# Minibinder variants against a Bacteroidota ferritin/DPS domain-containing protein

The target was a ferritin/DPS domain-containing protein from Bacteroidota.

Target sequence: MKNVKSNEAVADLNAKEREIEQLQVLLANYQLYYQNLRNFHWNVGGSNFFQLHDKFEELYNDASDKVDEIAERILTLDGHPLGNFSDYVAISSIQEANSNCSGTEMVNQVIQSHNILIEKVKEVIVEANENGDEGTLDILPAYVSYFEKLNWMFKAYLR

Starting binder sequence: GEEELRQHRQELLERIEMVLHEHRNDPPEYQRYVFSTHLSARTRPFLEAAREEAARTGGTPEEIEALRRRLAAQQPELMARFDVLLAEAQAAKM

In silico complex, binder last:
Amino acid sequence: MKNVKSNEAVADLNAKEREIEQLQVLLANYQLYYQNLRNFHWNVGGSNFFQLHDKFEELYNDASDKVDEIAERILTLDGHPLGNFSDYVAISSIQEANSNCSGTEMVNQVIQSHNILIEKVKEVIVEANENGDEGTLDILPAYVSYFEKLNWMFKAYLR
Amino acid sequence: GEEELRQHRQELLERIEMVLHEHRNDPPEYQRYVFSTHLSARTRPFLEAAREEAARTGGTPEEIEALRRRLAAQQPELMARFDVLLAEAQAAKM
């Protein structure tokens, strides 16, 4: 009991650094997701071209907004958002997509990217809770529900 | 196992050189900040994979904690090596 307060003070400092690092990981994954969606938007073909072409554009516009939101959250927390593509590629769990594939395979890759993003968002939420960071907690949970709804819709598309 | 831990360390050593090269024109403090982020980004998936394997095979919390302590001991060593190489790179610019 008595040692909890001194551990909490040290943990608070470490928890803020961990939250910022997790936001950088989320940012890197979002940048790869953003560019992969643009790649799919440019290169999709086949019988479902118009639906997928439009849908991928809708998604990368949303991703572009959220990239900016995540980077500015890092700045707000006194971090410095990573700006180099080389760092994004090296850090991201989402990998550069190969668009020499069907629209169906592109959709499968998008679903998998959403699962990765959900996990990275949840990792930030854990750290934000430890820090009492209500600002981040006001923003990020909506990302999870957004991706969960999209994945249900894409799975319906694949049936 | 020991081979996977050794490969993990080797990949982080390669990240030292990548960061020093790609960020060579950035302030040294930012280069260090970037490497710290790479270290965290590689270490978290490694530990998470070990946790999932332990859950599937009935592994103990003690085994996971031992792995976490080994990875935690690696981190200050890798940061110190980065700091030495960063200082050498800064001196070479004079």

Nothing was measured at the bench; every structure and outcome here was computed by a prediction model.

## Round 1: S36->Y

S36, on the binder's second helix, hydrogen-bonded to target E21. Under S36->Y, predicted affinity fell sharply, and the starting design remained the parent sequence. The variant could not be placed reliably on the target, so the cause is an inference: a tyrosine ring may not have fitted where a small serine sat.

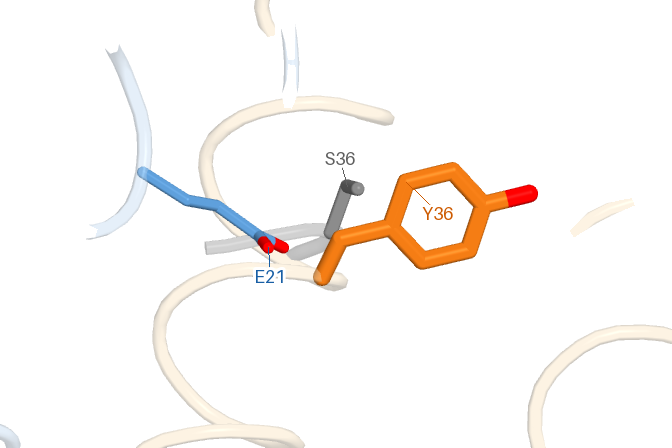
S36->Y beside target E21, with the old side chain in gray, the new one in orange and the target in blue. These views use one predicted model apiece and draw its polar contacts as dashes; the discussion ignores those that don't recur across predictions.

## Round 2: V34->F, H38->V and S40->K

On the second helix, V34 rested against target L82, H38 hydrogen-bonded to target D87 and touched target I91, and S40 hydrogen-bonded to target E21. The triple variant's modelled binding was far weaker than that of the parent sequence. No dependable complex emerged. Crowding at 34 or 40 and lost hydrogen bonds were plausible causes that could not be separated.

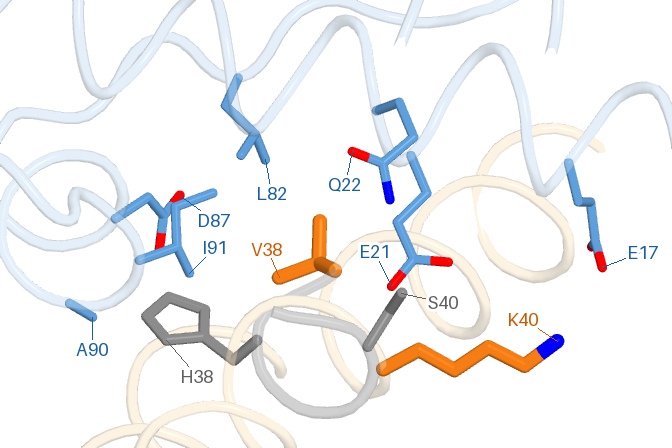
S40->K and H38->V with target residues including E21, D87 and I91.

## Round 3: H23->R

H23, on the first helix, lay against target N84 and D87 and hydrogen-bonded to the latter. The H23->R variant was expected to bind much more weakly than the parent sequence. Its position on the target was uncertain. Although arginine complements aspartate in charge, this site probably depended on the shape and shorter reach of histidine.

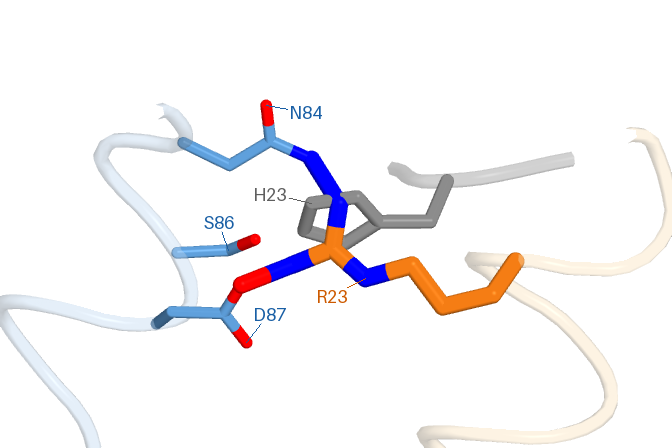
H23->R near target N84, S86 and D87.

## Round 4: M18->L, Y30->D and S40->E

M18, on the first helix, touched target S86; on the second, Y30 leaned on target H80 and S40 bonded to target E21. Under these three replacements, computed affinity dropped steeply. There was no trustworthy pose to inspect. Glutamate at 40 may have repelled target E21, though losing the ring at 30 or reshaping 18 could also have contributed.

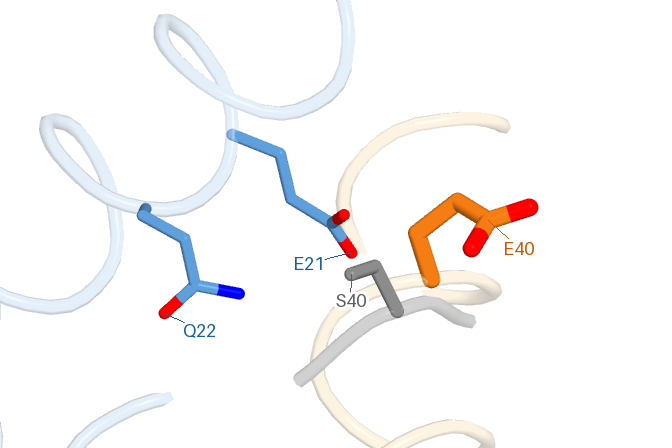
S40->E beside target E21 and Q22.

## Round 5: V34->W

This round replaced only V34, the hydrophobic partner of target L82. Predicted binding of the tryptophan variant was far below that of the parent sequence. No clear binding mode was found, which suggested that a space suited to valine could not take an indole ring.

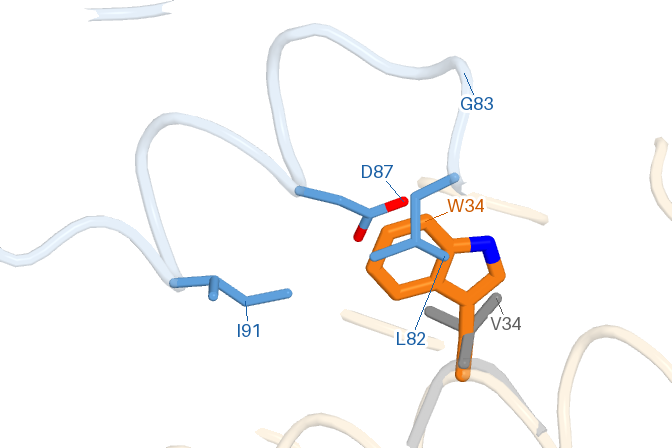
V34->W, laid onto the parent's pose, with target L82, G83, D87 and I91.

## Round 6: Y30->Q, S40->R and M94->Q

Y30 contacted target H80 and S40 bonded to target E21, while M94, at the binder's C-terminus, had no lasting contact. The variant was expected to bind far less tightly than the parent sequence, and it lacked a reliable pose. Long side chains of either charge at 40 had now accompanied large losses, hinting at limited room, but always alongside other replacements.

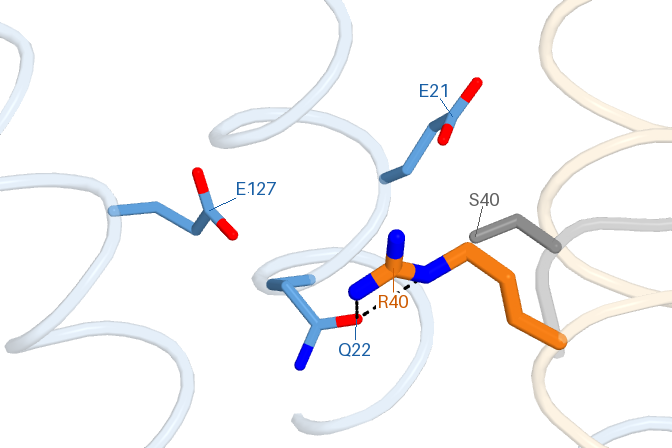
S40->R with target E21, Q22 and E127.

## Round 7: A41->I

A41, on the second helix, touched only target I91. Under A41->I, predicted affinity rose, and the variant became the parent sequence.

I41 packed against target E21, V25 and I91 and made a backbone hydrogen bond to target E21. The larger, branched side chain probably filled hydrophobic space that alanine had left open. The binder also shifted: H38 gained packing against target D87, and T43 and R44 reached target V10. In exchange, M18 left target S86, H23 lost its packing against target D87, and S36 lost its bond to target E21.

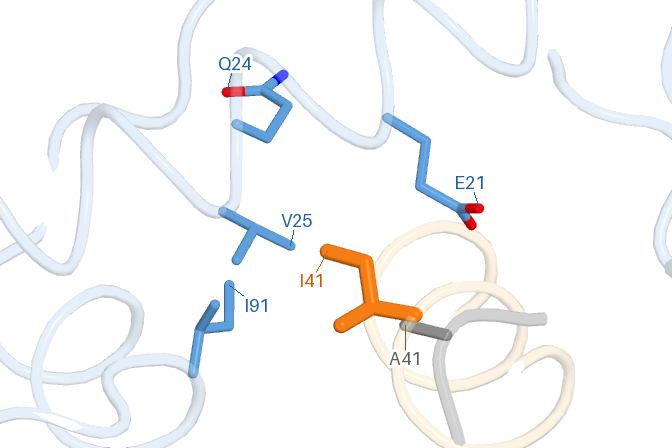
A41->I among target E21, Q24, V25 and I91, with the old binder laid onto the new pose.

## Round 8: L39->N

L39, on the second helix, had no persistent contact with the target. Modelled binding of the L39->N variant was much weaker than that of the new parent sequence. N39 made no steady contact either, so contacts did not explain the loss. Leucine may have supported the binder's own fold, since asparagine is polar and a poorer helix former.

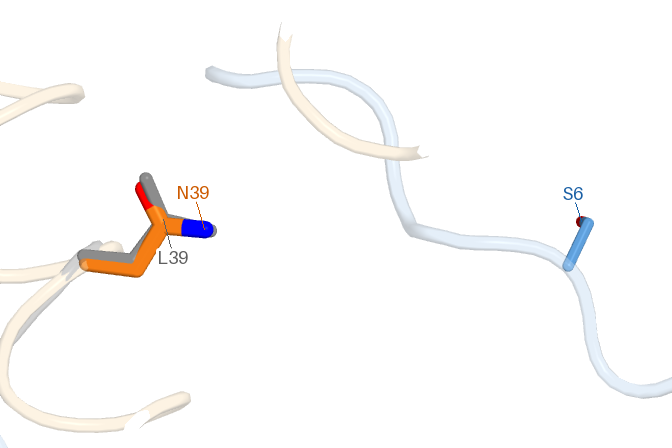
L39->N with target S6.

## Round 9: V34->M

V34 still sat against target L82. With methionine there, the binder was expected to hold the target far more weakly than the parent sequence did. No well-defined complex resulted. As with tryptophan, hydrophobicity was not enough, and the site seemed to favor valine's compact, branched shape.

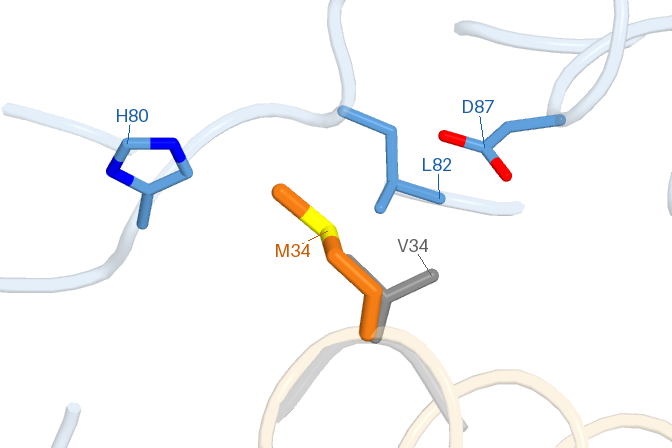
V34->M near target H80, L82 and D87.

## Round 10: H38->I, T43->M and P45->Q

Along the second helix, H38 bonded to target D87 and packed against it and target I91, T43 touched target V10, and P45 had no stable partner. Under the three replacements, computed affinity went up, and all were carried into the parent sequence.

I38 lay across target D87, A90 and I91, M43 kept the contact with target V10, and Q45 hydrogen-bonded to the backbone of target I91. In a shifted pose, binder R15 and R42 gained bonds to the backbones of target S86 and A90, respectively, while binder R44 and Q75 lost contact with target V10. Broader packing at 38, the new bonds or removal of a helical proline could each have helped; none was tested alone.

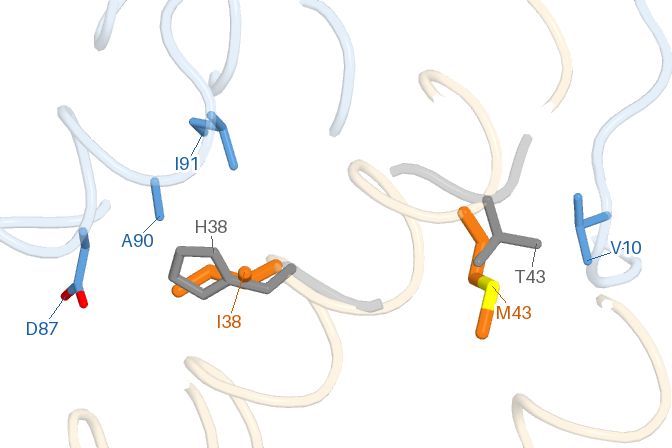
H38->I and T43->M with target V10, D87, A90 and I91.

## Round 11: H23->T and I38->R

H23 hydrogen-bonded to target N84 and D87, and I38 covered target D87, A90 and I91. The double variant's predicted binding was far weaker than that of the parent sequence, with no credible placement on the target. Threonine may have been too short to replace histidine, and arginine too long and charged for a partly nonpolar patch.

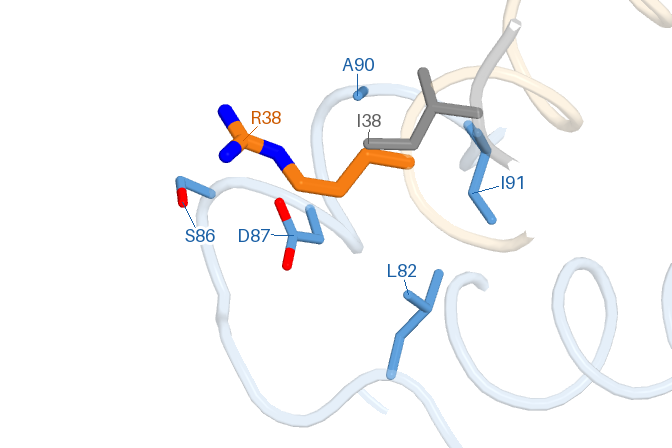
I38->R, laid onto the parent's pose, with target L82, S86, D87, A90 and I91.

## Round 12: Y33->S and R44->I

On the second helix, Y33 rested on target H80 and hydrogen-bonded to its backbone and to target Q24, while R44 formed a salt bridge with target E21. The variant was expected to bind much less tightly than the parent sequence. S33 only grazed target H80, and I44 only brushed target A9, V10 and E21. Both shorter side chains gave up polar bonds, and either loss could have mattered.

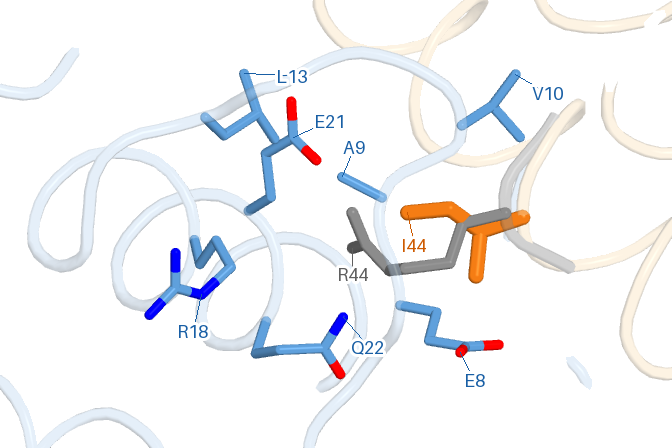
R44->I with target residues including A9, V10, E21 and Q22.

## Round 13: M43->L and R44->N

M43 touched target V10, and R44 paired with target E21. Under M43->L and R44->N, modelled affinity fell a long way, and the binder's position became uncertain. Asparagine lacks the charge and reach for the salt bridge, a likely cause, although the leucine could not be ruled out.

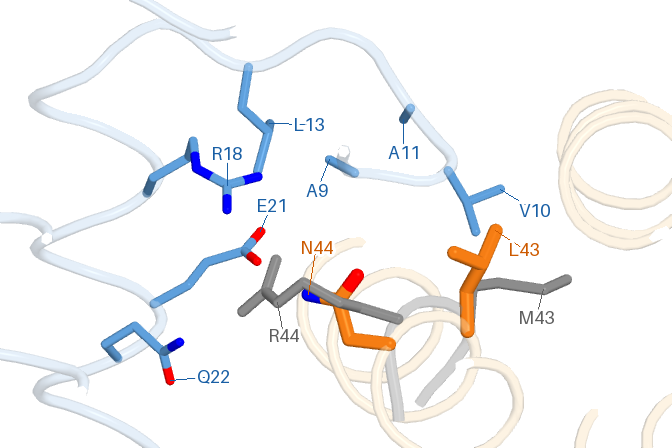
R44->N and M43->L, laid onto the parent's pose, with target residues including V10, E21 and Q22.

## Round 14: R15->L and M94->Q

R15, on the first helix, bonded to the backbone of target S86 and touched target A90; M94 had no regular contact. Predicted binding of this variant was stronger than that of the parent sequence, and both replacements were kept.

L15 made only a glancing contact with target A90, and Q94 made none that lasted, so the contacts did not account for the gain. An effect within the binder was possible, but neither replacement could be credited separately.

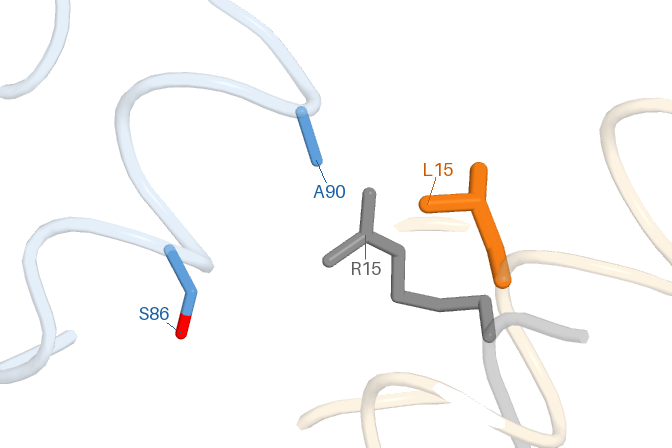
R15->L near target S86 and A90.

## Round 15: V34->L and R44->E

V34 met target L82, while R44 held its salt bridge to target E21 and a hydrogen bond to target Q22. The variant was expected to bind far more weakly than the updated parent sequence. It adopted a different pose in which neither new residue steadily engaged the target. Glutamate probably repelled target E21, and leucine may have fitted poorly, like the other larger residues at 34.

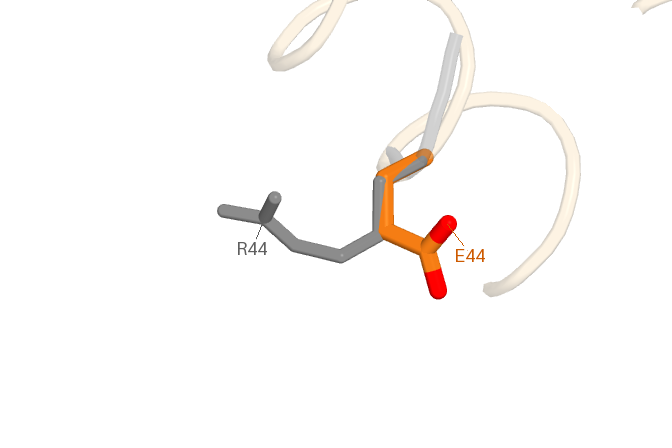
R44->E, with the old binder laid onto the new pose and no target residue close enough to draw.

## Round 16: I38->V and R42->K

I38 spanned target D87, A90 and I91, and R42, a helical turn away, bonded to the backbone of target A90. Under these two replacements, computed affinity declined sharply. V38 touched target L82 and I91 but no longer target D87 or A90, whereas K42 kept the backbone bond. That pointed tentatively to the altered packing at 38, without excluding the lysine.

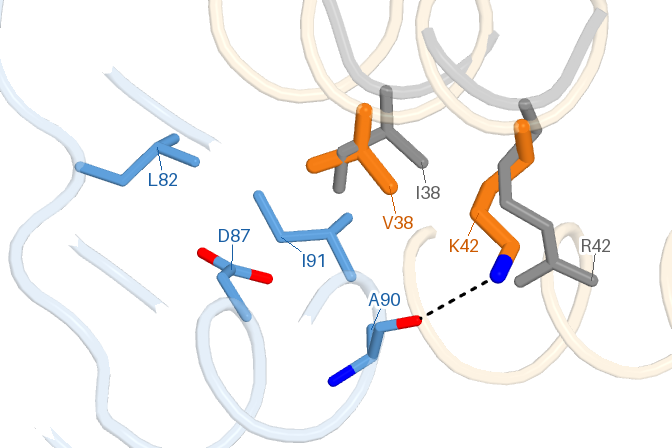
I38->V and R42->K with target L82, D87, A90 and I91.

## Round 17: H23->N, Y30->T and Q45->V

H23 packed against target N84 and D87 and bonded to the latter, Y30 lay on target H80, and Q45 bonded to the backbone of target I91. The variant's modelled binding was much weaker than that of the parent sequence.

N23 bonded only to target N84, T30 still touched target H80, and V45 had no steady partner. Binder E22 gained a backbone hydrogen bond to target N84, but Y33 lost its bond to the backbone of target H80. The combined losses apparently outweighed the new bonds.

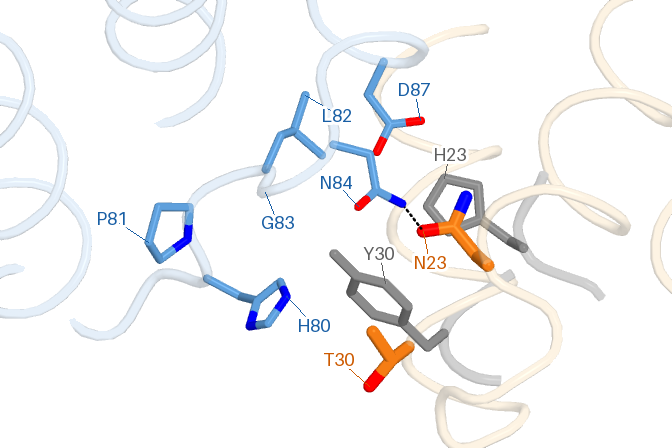
H23->N and Y30->T with target residues including H80, N84 and D87.

## Round 18: R44->V

R44, the partner of target E21 and Q22, was replaced on its own. The R44->V variant was expected to bind far less tightly than the parent sequence. V44 had no sustained contact, and the pose shifted. This isolated the position's importance and suggested that losing arginine's reach and charge had also hurt the isoleucine, asparagine and glutamate variants.

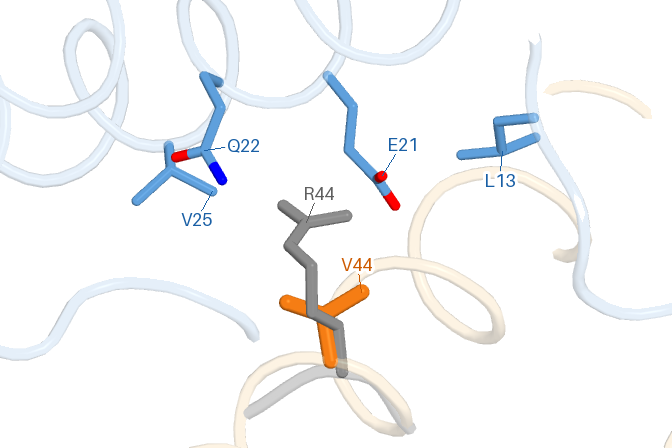
R44->V with target L13, E21, Q22 and V25.

## The design with R15->L, H38->I, A41->I, T43->M, P45->Q and M94->Q

The best design was the round 14 variant, which included the replacements from rounds 7 and 10. Its predicted binding was far stronger than that of the starting design, and its interface was modelled with confidence.

Final binder sequence: GEEELRQHRQELLELIEMVLHEHRNDPPEYQRYVFSTILSIRMRQFLEAAREEAARTGGTPEEIEALRRRLAAQQPELMARFDVLLAEAQAAKQ

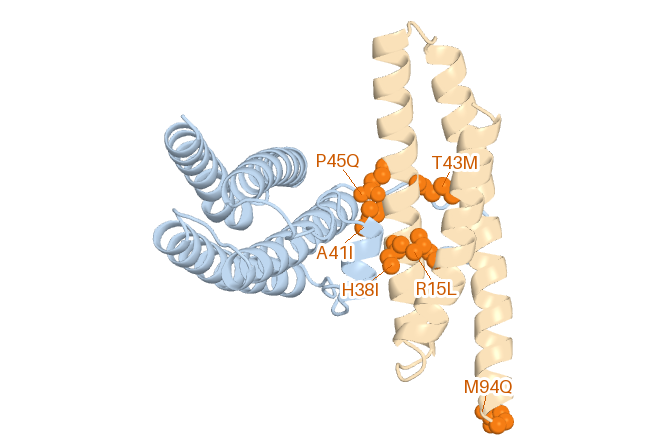
The whole final complex, with the target in pale blue, the binder in pale orange and side chains that differ from the start as orange spheres.

## What this target wants from a binder

The predictions favored a closely fitted hydrophobic center on the binder's second helix: V34 against target L82, I38 across target D87, A90 and I91, and I41 against target E21, V25 and I91. Isoleucine at 41 was the only gain isolated by a single replacement.

Around that center, they favored polar side chains with the right reach. The firmest cases were R44, paired with target E21 and Q22, and H23, against target N84 and D87. Support for the rest came only from combined replacements: Y30 and Y33 on target H80, with Y33 also bonding to target Q24, and R42 and Q45 bonding to the backbones of target A90 and I91.

The predictions argued against larger residues at 34, tyrosine at 36 and replacing H23 or R44. Long charged residues at 40, where serine bonded to target E21, and valine or arginine at 38 appeared only in losing combinations and deserve caution. Leucine was also favored over asparagine at 39, even though neither steadily touched the target.